How does a binder grip a surface where greasy and polar groups sit side by side? The target here was a protein-disulfide reductase from Paramecium, and the site combined an exposed tryptophan, a cysteine and neighbouring prolines with a rim of glutamines, serines and a glutamate. A binder had to cover the nonpolar parts while compensating the polar groups for any water it displaced. All structures and binding effects described here were computed, and none was measured.

The target sequence was: MDNNFFGDTFVNKNGPCKIKLSDMKVIVLYFCASWCPPCVNFTPTLVEFYNDVNLETKQLEIIWVSQEESESQFKKYLEEMPWPAIPHNDKRIQQLVDKYEIKGIPTVTVLRKNGDVAKKNGKQDILKEGEGAYNLWEQLVNSE

The starting binder, a nanobody of 112 residues, was: EVQLVESGGGLVQAGGSLRLSCVASGITIGDNALAWYRQPPGNERDWVATIASRYILYADSVKGRFTVSRDNAKNTLYLQMNSLEPEDTATYYCWDFENKIWGQGTLVTVSS

Backbone model:
């Protein structure tokens, strides 16, 4: 996936950052917000999954597509995330919600390299299979 | 002074309905993410429902029975509770995620 597929402006908990999607085997969009208790309960599990999958080599990237209602909520919740986010109030947030037809949160959308959906919501894969969800997703994104 | 004030609680028989209100003062609730929580007697405060600009979310235990809504002209959050069960007995609170304030609560008692 081209590094600029989602544009070139991103932030992480340390400030503005660049992302490198072309080296990633699996790319995921994470739709969530801190005002959503199911999201707050799930995010620590996703953090552990992300760190475990990337322990030896970075192969999974997650981009947070925030549903926060304010800049202060966004900045506070970003401190709990090891992955990049689209900045608060960026037009790409609504564009991605519409493109991927997001109807609820938390949603873990697994993408093929062309941006098509490989798994609409991978949350249950993680809850059931732990790190094994990554292997499932890698097979899905390499299949037709 | 910034306040959230719940009302509409009371005693109702199982299968009945109640409508709770949460009136905000000192702030404009707008499209802020707002929630209902409940605290059953002797238990922790549990999430019930959230209404935000794009989403309406419900706890599994209340899906299909409760409806959250808001009226920005009246600066008021609502919870319509139908098909009430004894386990819905709790003090119900509203919460504003942006301003980080709780209401004082309204007691709902559902008798069998």
């Amino acid at each position: 996936m081209d590094n600029n597929f989602f544009g070139d402006t991103f932030v992480n908990k340390n400030g503005p950052c660049k992302i490198k999607l072309s080296d990633m085997k699996v790319i995921v969009l994470y739709f969530c917000a801190s005002w959503c208790p199911p999201c707050v309960n799930f995010t620590p599990t996703l953090v552990e999954f992300y760190n475990d999958v990337n322990l030896e080599t970075k192969q999974l990237e997650i981009i947070w597509v925030s549903q926060e209602e304010s800049e202060s909520q966004f900045k506070k919740y970003l401190e709990e995330m090891p992955w990049p986010a689209i900045p608060h109030n960026d037009k790409r947030i609504q564009q991605l919600v519409d493109k991927y037809e997001i109807k609820g949160i938390p949603t873990v959308t697994v993408l093929r390299k062309n941006g098509d959906v490989a798994k609409k919501n991978g949350k249950q894969d993680i809850l059931k299979e732990g790190e094994g969800a990554y292997n499932l997703w890698e097979q899905l994104v390499n299949s037709e | 002074e910034v306040q959230l004030v719940e009302s509409g609680g009371g005693l109702v028989q199982a299968g009945g309905s109640l409508r709770l209100s949460c009136v905000a003062s000192g702030i404009t609730i707008g499209d802020n993410a707002l929630a209902w929580y409940r605290q059953p007697p002797g238990n922790e405060r549990d999430w019930v429902a959230t209404i935000a600009s794009r989403y309406i979310l419900y706890a599994d235990s209340v899906k299909g029975r409760f409806t959250v809504s808001r009226d920005n002209a009246k600066n008021t959050l609502y919870l319509q509770m139908n098909s009430l069960e004894p386990e819905d007995t709790a003090t119900y609170y509203c919460w504003d995620f942006e301003n980080k304030i709780w209401g004082q609560g309204t007691l709902v008692t559902v008798s069998s």

Numbering runs sequentially along each chain, with no antibody scheme. In the starting model, the target's W35 was surrounded by the binder's A33 from CDR1, T50, A52 and Y55 from CDR2, and F97 from CDR3. The binder's framework residue W47 lay against the target's P37 and P38, while its S53 backbone hydrogen-bonded to the target's E69. Each variant was compared with the parent, meaning the best design up to that point.

## Aspartate at 55

Y55->D was predicted to impair binding severely. In the parent, this CDR2 tyrosine lay against the target's W35, Q67 and the loop from K103 to I105, and hydrogen-bonded to Q67. The variant could not be placed reliably on the target. Aspartate probably left much of that surface uncovered while bringing a charge into a sheltered spot.

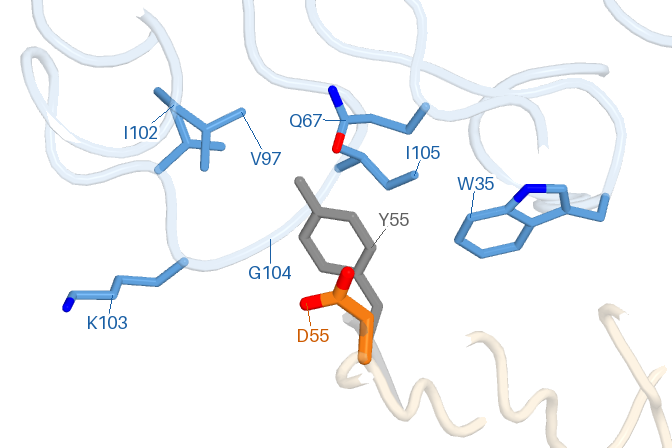
Y55->D laid onto the parent's pose near the target's W35, Q67 and I102 to I105, with the old side chain gray, the new one orange and target residues blue. These views use one predicted model apiece and draw its polar contacts as dashes; the text follows the consensus of the predictions, so the two can differ.

## Isoleucine at 55

Y55->I scored far below the parent, and again no dependable pose emerged. Isoleucine is hydrophobic, but it is shorter than tyrosine and branches close to the backbone. Greasiness alone was evidently insufficient here, perhaps because the space between the target's W35 and its K103 loop suited a flat ring.

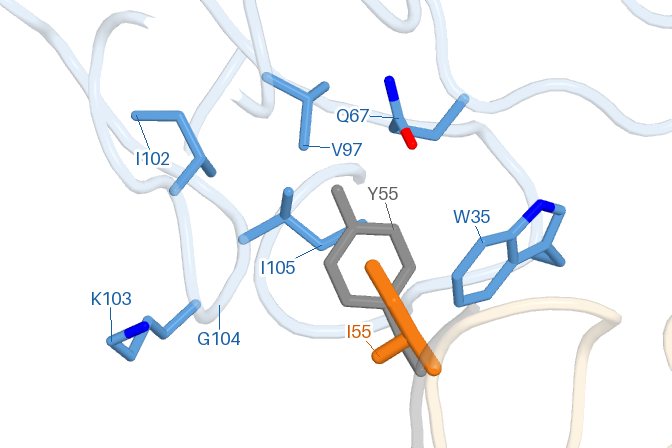
Y55->I with the target's W35, Q67, V97 and I102 to I105.

## Aspartate at 98

With E98->D, in CDR3, predicted affinity was lower. The parent's glutamate hydrogen-bonded to the target's S70 and Q73. Aspartate keeps the charge on a chain one carbon shorter, so it may have fallen short of those partners, although the modelled complex was too uncertain to show this.

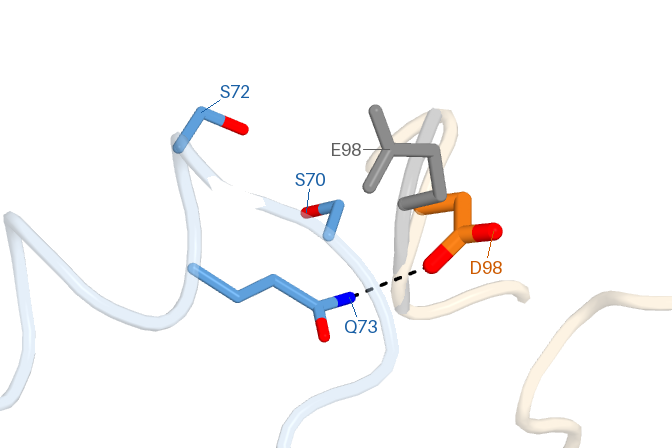
E98->D beside the target's S70, S72 and Q73.

## Phenylalanine at 57

L57->F was predicted to be deleterious. This CDR2 leucine rested against the target's C36, next to the exposed tryptophan. The variant had no trustworthy pose, but a reasonable inference was that a large, rigid ring did not fit the space available.

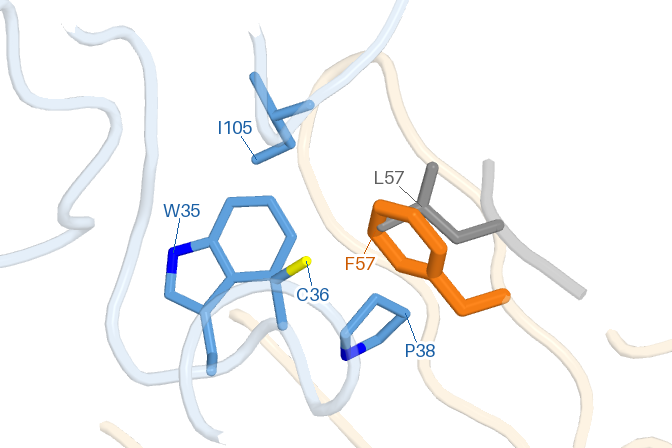
L57->F with the target's W35, C36, P38 and I105.

## Phenylalanine at 55

Y55->F was predicted to improve binding. Removing the hydroxyl cost the hydrogen bond to the target's Q67, yet the ring retained its contacts with W35, Q67 and K103 to I105, and now reached I102. The binder's L57 also gained contact with the target's W35 and I105.

Taken with aspartate and isoleucine, this suggested that the ring was the valuable part of the tyrosine. A sheltered hydroxyl must shed its water, and its hydrogen bond may not have repaid that cost. This variant became the parent.

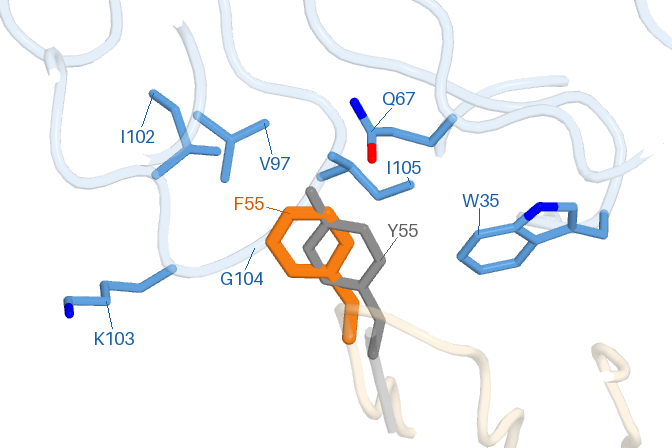
Y55->F among the target's W35, Q67, V97 and I102 to I105.

## Glutamate at 54

The modelled interface deteriorated sharply with R54->E. In the current parent, this CDR2 arginine hydrogen-bonded to the target's Q67 and Q94 and leaned against Q94 and V97. Glutamate only grazed the glutamines. Elsewhere, the binder's L57 lost the target's W35, and its E98 came near the target's like-charged E69. A shorter, acidic side chain apparently could not replace arginine's reach and its hydrogen-bond donors.

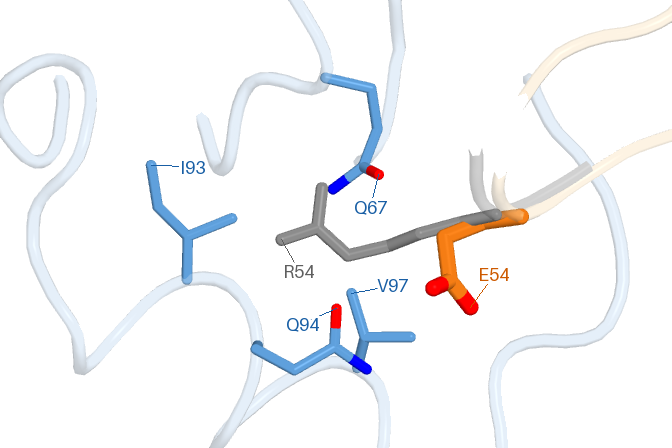
R54->E facing the target's Q67, I93, Q94 and V97.

## Glutamine at 97

F97->Q was predicted to be neutral. The CDR3 phenylalanine touched the target's W35, and glutamine did likewise. Since a polar side chain served about as well, aromatic character seemed to add little on this side of the tryptophan. The parent was retained.

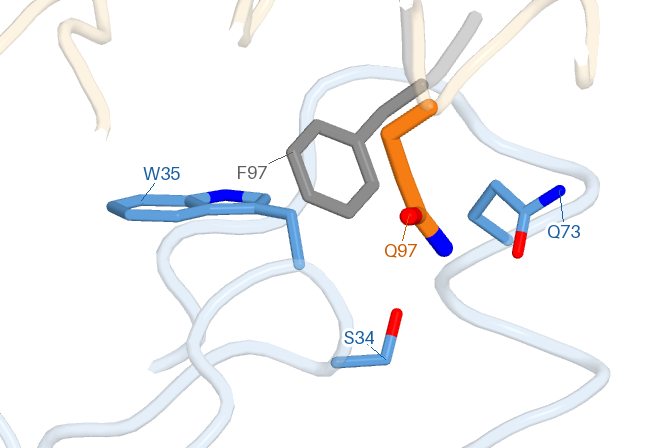
F97->Q near the target's S34, W35 and Q73.

## Lysine at 54

R54->K scored below the parent. Lysine preserved the hydrogen bond and contact with the target's Q94, but lost Q67 and V97, and the binder's E98 again approached the target's E69. Positive charge was therefore unlikely to be the whole explanation for arginine's value. Its broad guanidinium group could bridge both glutamines, whereas lysine's single amino group engaged just one.

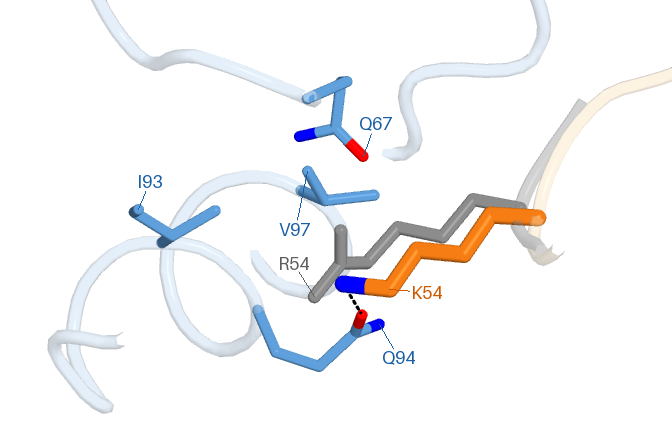
R54->K with the target's Q67, I93, Q94 and V97.

## Arginine at 98

E98->R was predicted to impair binding. The hydrogen bonds to the target's S70 and Q73 disappeared, and arginine made only glancing contact with E69. An unfavorable approach between the binder's K100 and the target's K76 also went away, but that relief apparently did not make up for the lost bonds.

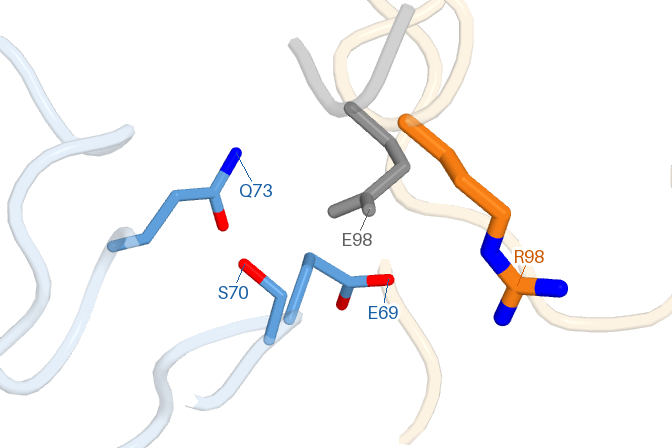
E98->R beside the target's E69, S70 and Q73.

## Valine at 52

Predicted affinity was much lower with A52->V. The CDR2 alanine sat directly against the target's W35, and the valine variant yielded no convincing arrangement of the complex. Valine adds just two methyl groups, so the result suggested a very tight fit around the original side chain.

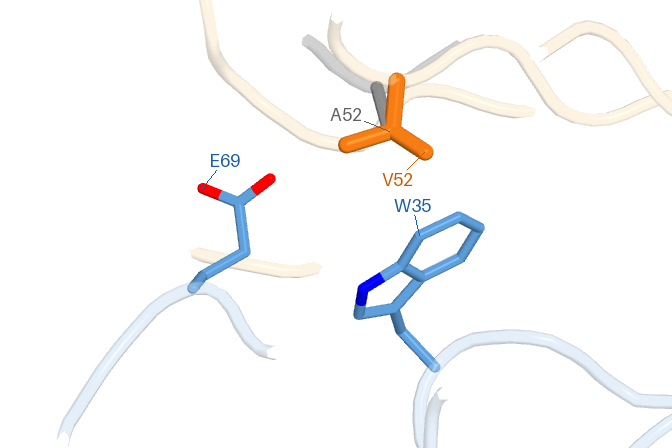
A52->V next to the target's W35 and E69.

## Threonine at 97

F97->T was predicted to be beneficial. Threonine maintained the contact with the target's W35, and the residue's backbone gained a hydrogen bond to Q73. A compact side chain may have let CDR3 settle more comfortably than either phenylalanine or the longer glutamine did. The new parent carried Y55->F/F97->T.

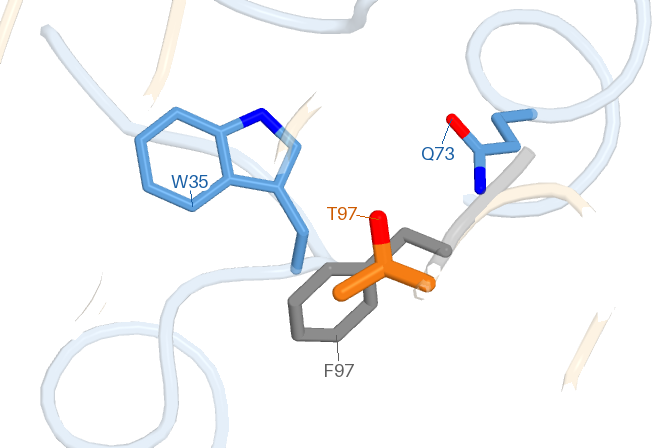
F97->T with the target's W35 and Q73.

## Serine at 31

D31->S scored about level with the parent. This CDR1 position had only marginal contact with the target's E69, whether it held aspartate or serine. Removing an acid near another acid might have seemed attractive, but these groups were probably too loosely associated for it to matter. The mutation was not kept.

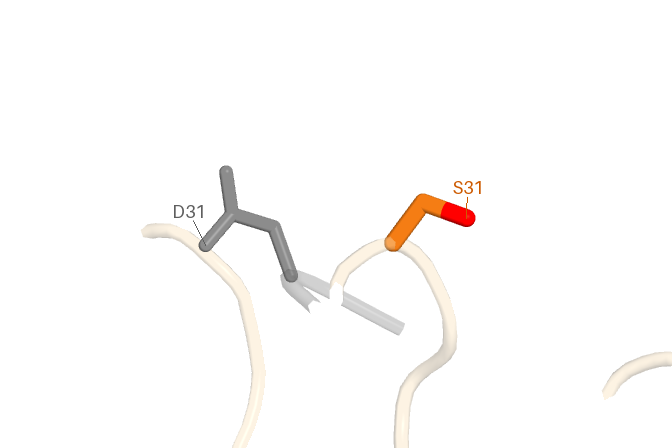
D31->S, with no target residue close enough to be drawn.

## Arginine at 98, alongside T97

On the parent containing T97, E98->R was predicted to be deleterious. Glutamate here hydrogen-bonded to the target's S70. Arginine gave that up for a salt bridge with the target's E69 and a hydrogen bond to its backbone. The binder's A33 also gained contact and a backbone hydrogen bond with E69, but its S53 lost both backbone and side-chain bonds to that residue.

The salt bridge thus came with a rearrangement of an existing network, and the exchange seems to have cost more than it brought.

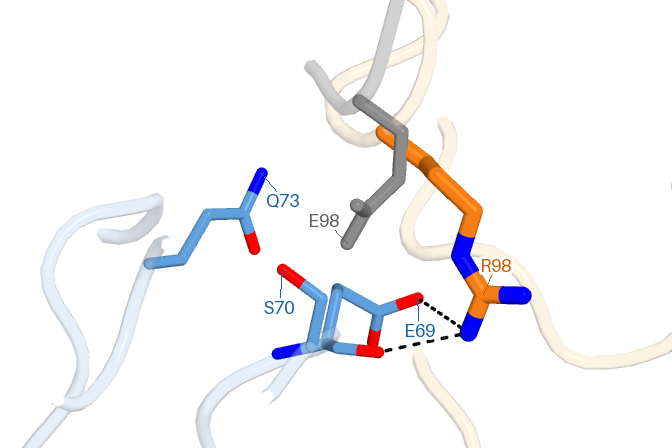
E98->R in the T97 background, with the target's E69, S70 and Q73.

## Valine at 57

With L57->V, the modelled interface improved. Leucine had touched the target's W35, C36 and I105. Valine kept W35 and C36 and exchanged I105 for P38, while the binder's A52 gained contact with the target's E69. Given the earlier phenylalanine result, a smaller hydrophobe probably allowed CDR2 to seat more closely. The parent now became Y55->F/L57->V/F97->T.

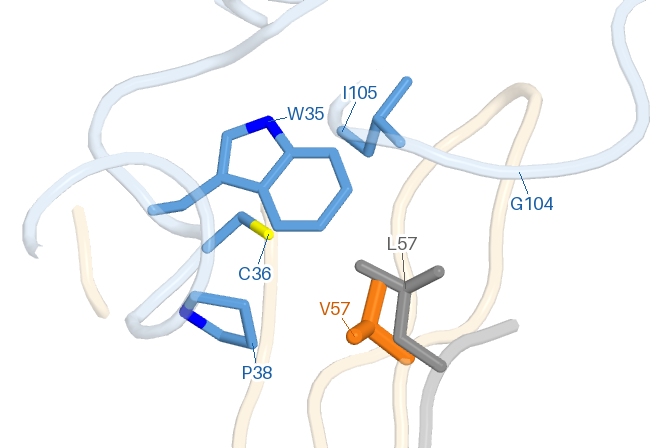
L57->V against the target's W35, C36, P38, G104 and I105.

## Phenylalanine at 33

A33->F scored far below the parent. The CDR1 alanine touched the target's W35, and phenylalanine kept that contact while adding contact and a backbone hydrogen bond with E69. However, the binder's A52 and S53 lost their hold on E69, and its E98 now lay near that like charge. The ring appeared to have gained its contacts by crowding E69 away from CDR2.

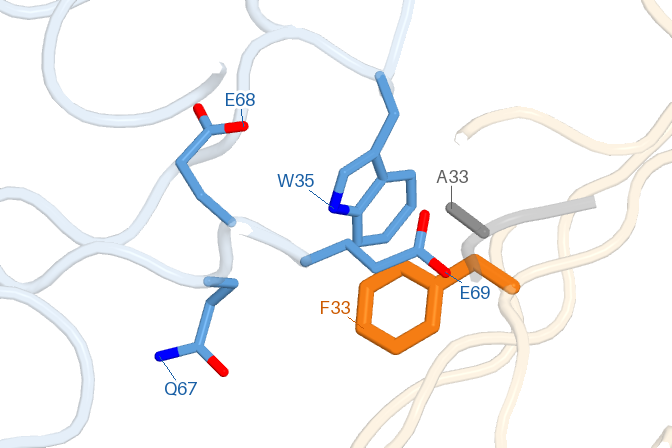
A33->F with the target's W35, Q67, E68 and E69.

## Arginine at 98, alongside V57

In the parent containing V57, predicted affinity was lower with E98->R. The hydrogen bond to the target's S70 was replaced by one to the backbone of E69, this time without a salt bridge, and the binder's A52 lost contact with E69. Arginine's interactions differed from one background to the next, but it always forfeited S70, which suggested that this bond was worth preserving.

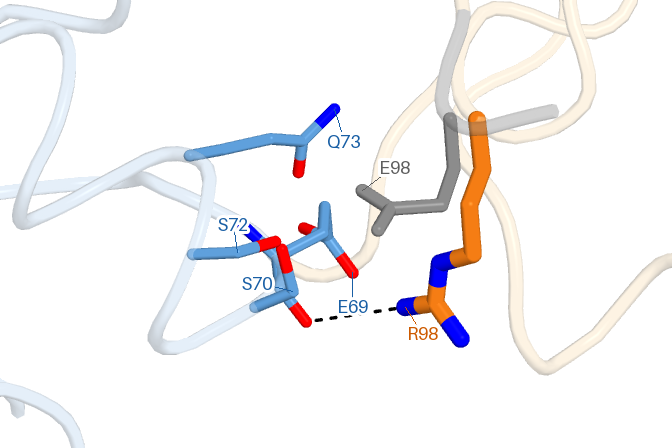
E98->R in the V57 background, with the target's E69, S70, S72 and Q73.

## Phenylalanine in place of V57

V57->F was predicted to impair binding greatly. Valine nestled against the target's W35, C36 and P38, whereas the phenylalanine variant had no well-defined binding position. Both attempts to put a ring here were consistent with limited room beside the target's cysteine.

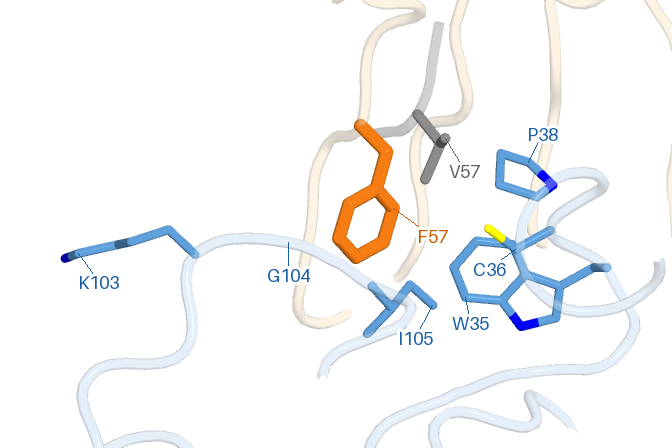
V57->F with the target's W35, C36, P38 and K103 to I105.

## Tyrosine at 52

The modelled interface deteriorated markedly with A52->Y. Like alanine, tyrosine touched the target's W35 and E69, but its neighbours rearranged. The binder's S53 lost its hydrogen bonds to E69, and its R54 lost the one to the target's Q67. In return, the binder's A33 engaged E69 and R54 formed a salt bridge with the target's D98. These gains evidently did not compensate and, as with valine, added bulk was the likely problem.

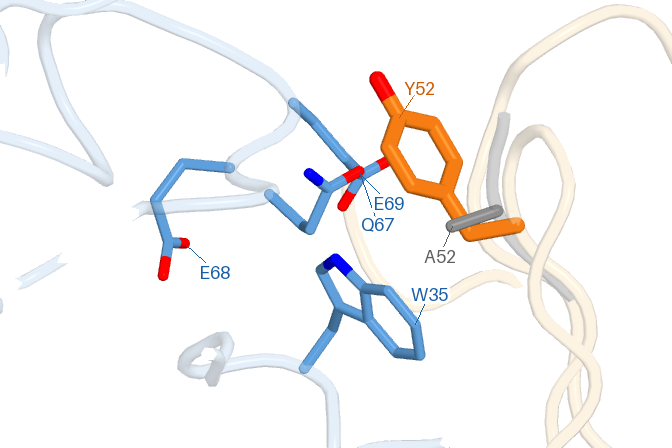
A52->Y with the target's W35, Q67, E68 and E69.

## What this target wants

The best design overall was Y55->F/L57->V/F97->T. It scored far above the starting nanobody, and its interface was modelled with confidence.

Its sequence was: EVQLVESGGGLVQAGGSLRLSCVASGITIGDNALAWYRQPPGNERDWVATIASRFIVYADSVKGRFTVSRDNAKNTLYLQMNSLEPEDTATYYCWDTENKIWGQGTLVTVSS

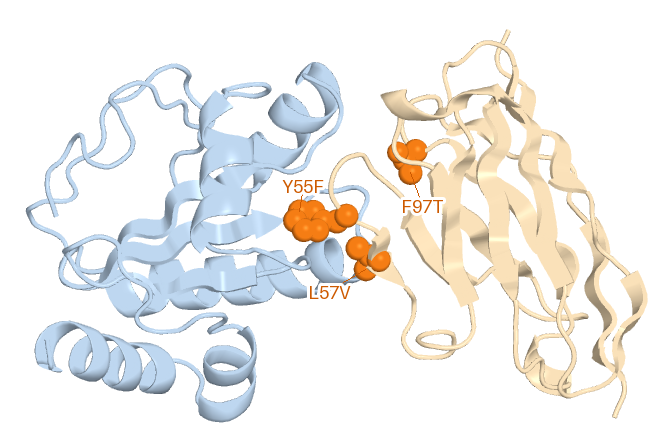
The whole final complex, with the target pale blue, the binder pale orange and the side chains that differ from the start as orange spheres.

The predictions favored small side chains around the target's W35, which in the final model was enclosed by the binder's A33, T50, A52, V57 and T97. Alanine was preferred to the larger residues tried at 33 and 52. Position 57 suited a compact hydrophobe that also met the target's C36 and P38, and position 97 suited threonine. Ring-sized side chains had their place further out, with the binder's F55 against the target's Q67 and I102 to I105, and the untested W47 against its P37 and P38.

At the polar rim, the predictions favored keeping specific hydrogen bonds. The binder's R54 bridged the target's Q67 and Q94, its S53 held the target's E69, and its E98 reached the target's S70.

The changes to avoid, by these predictions, were added bulk at binder positions 33, 52 and 57, loss of the ring at 55, and shortening or reversing the charge of the side chains at 54 and 98. Even a new salt bridge was predicted to be a poor trade when it came at the expense of the hydrogen bonds between the binder's S53 and the target's E69.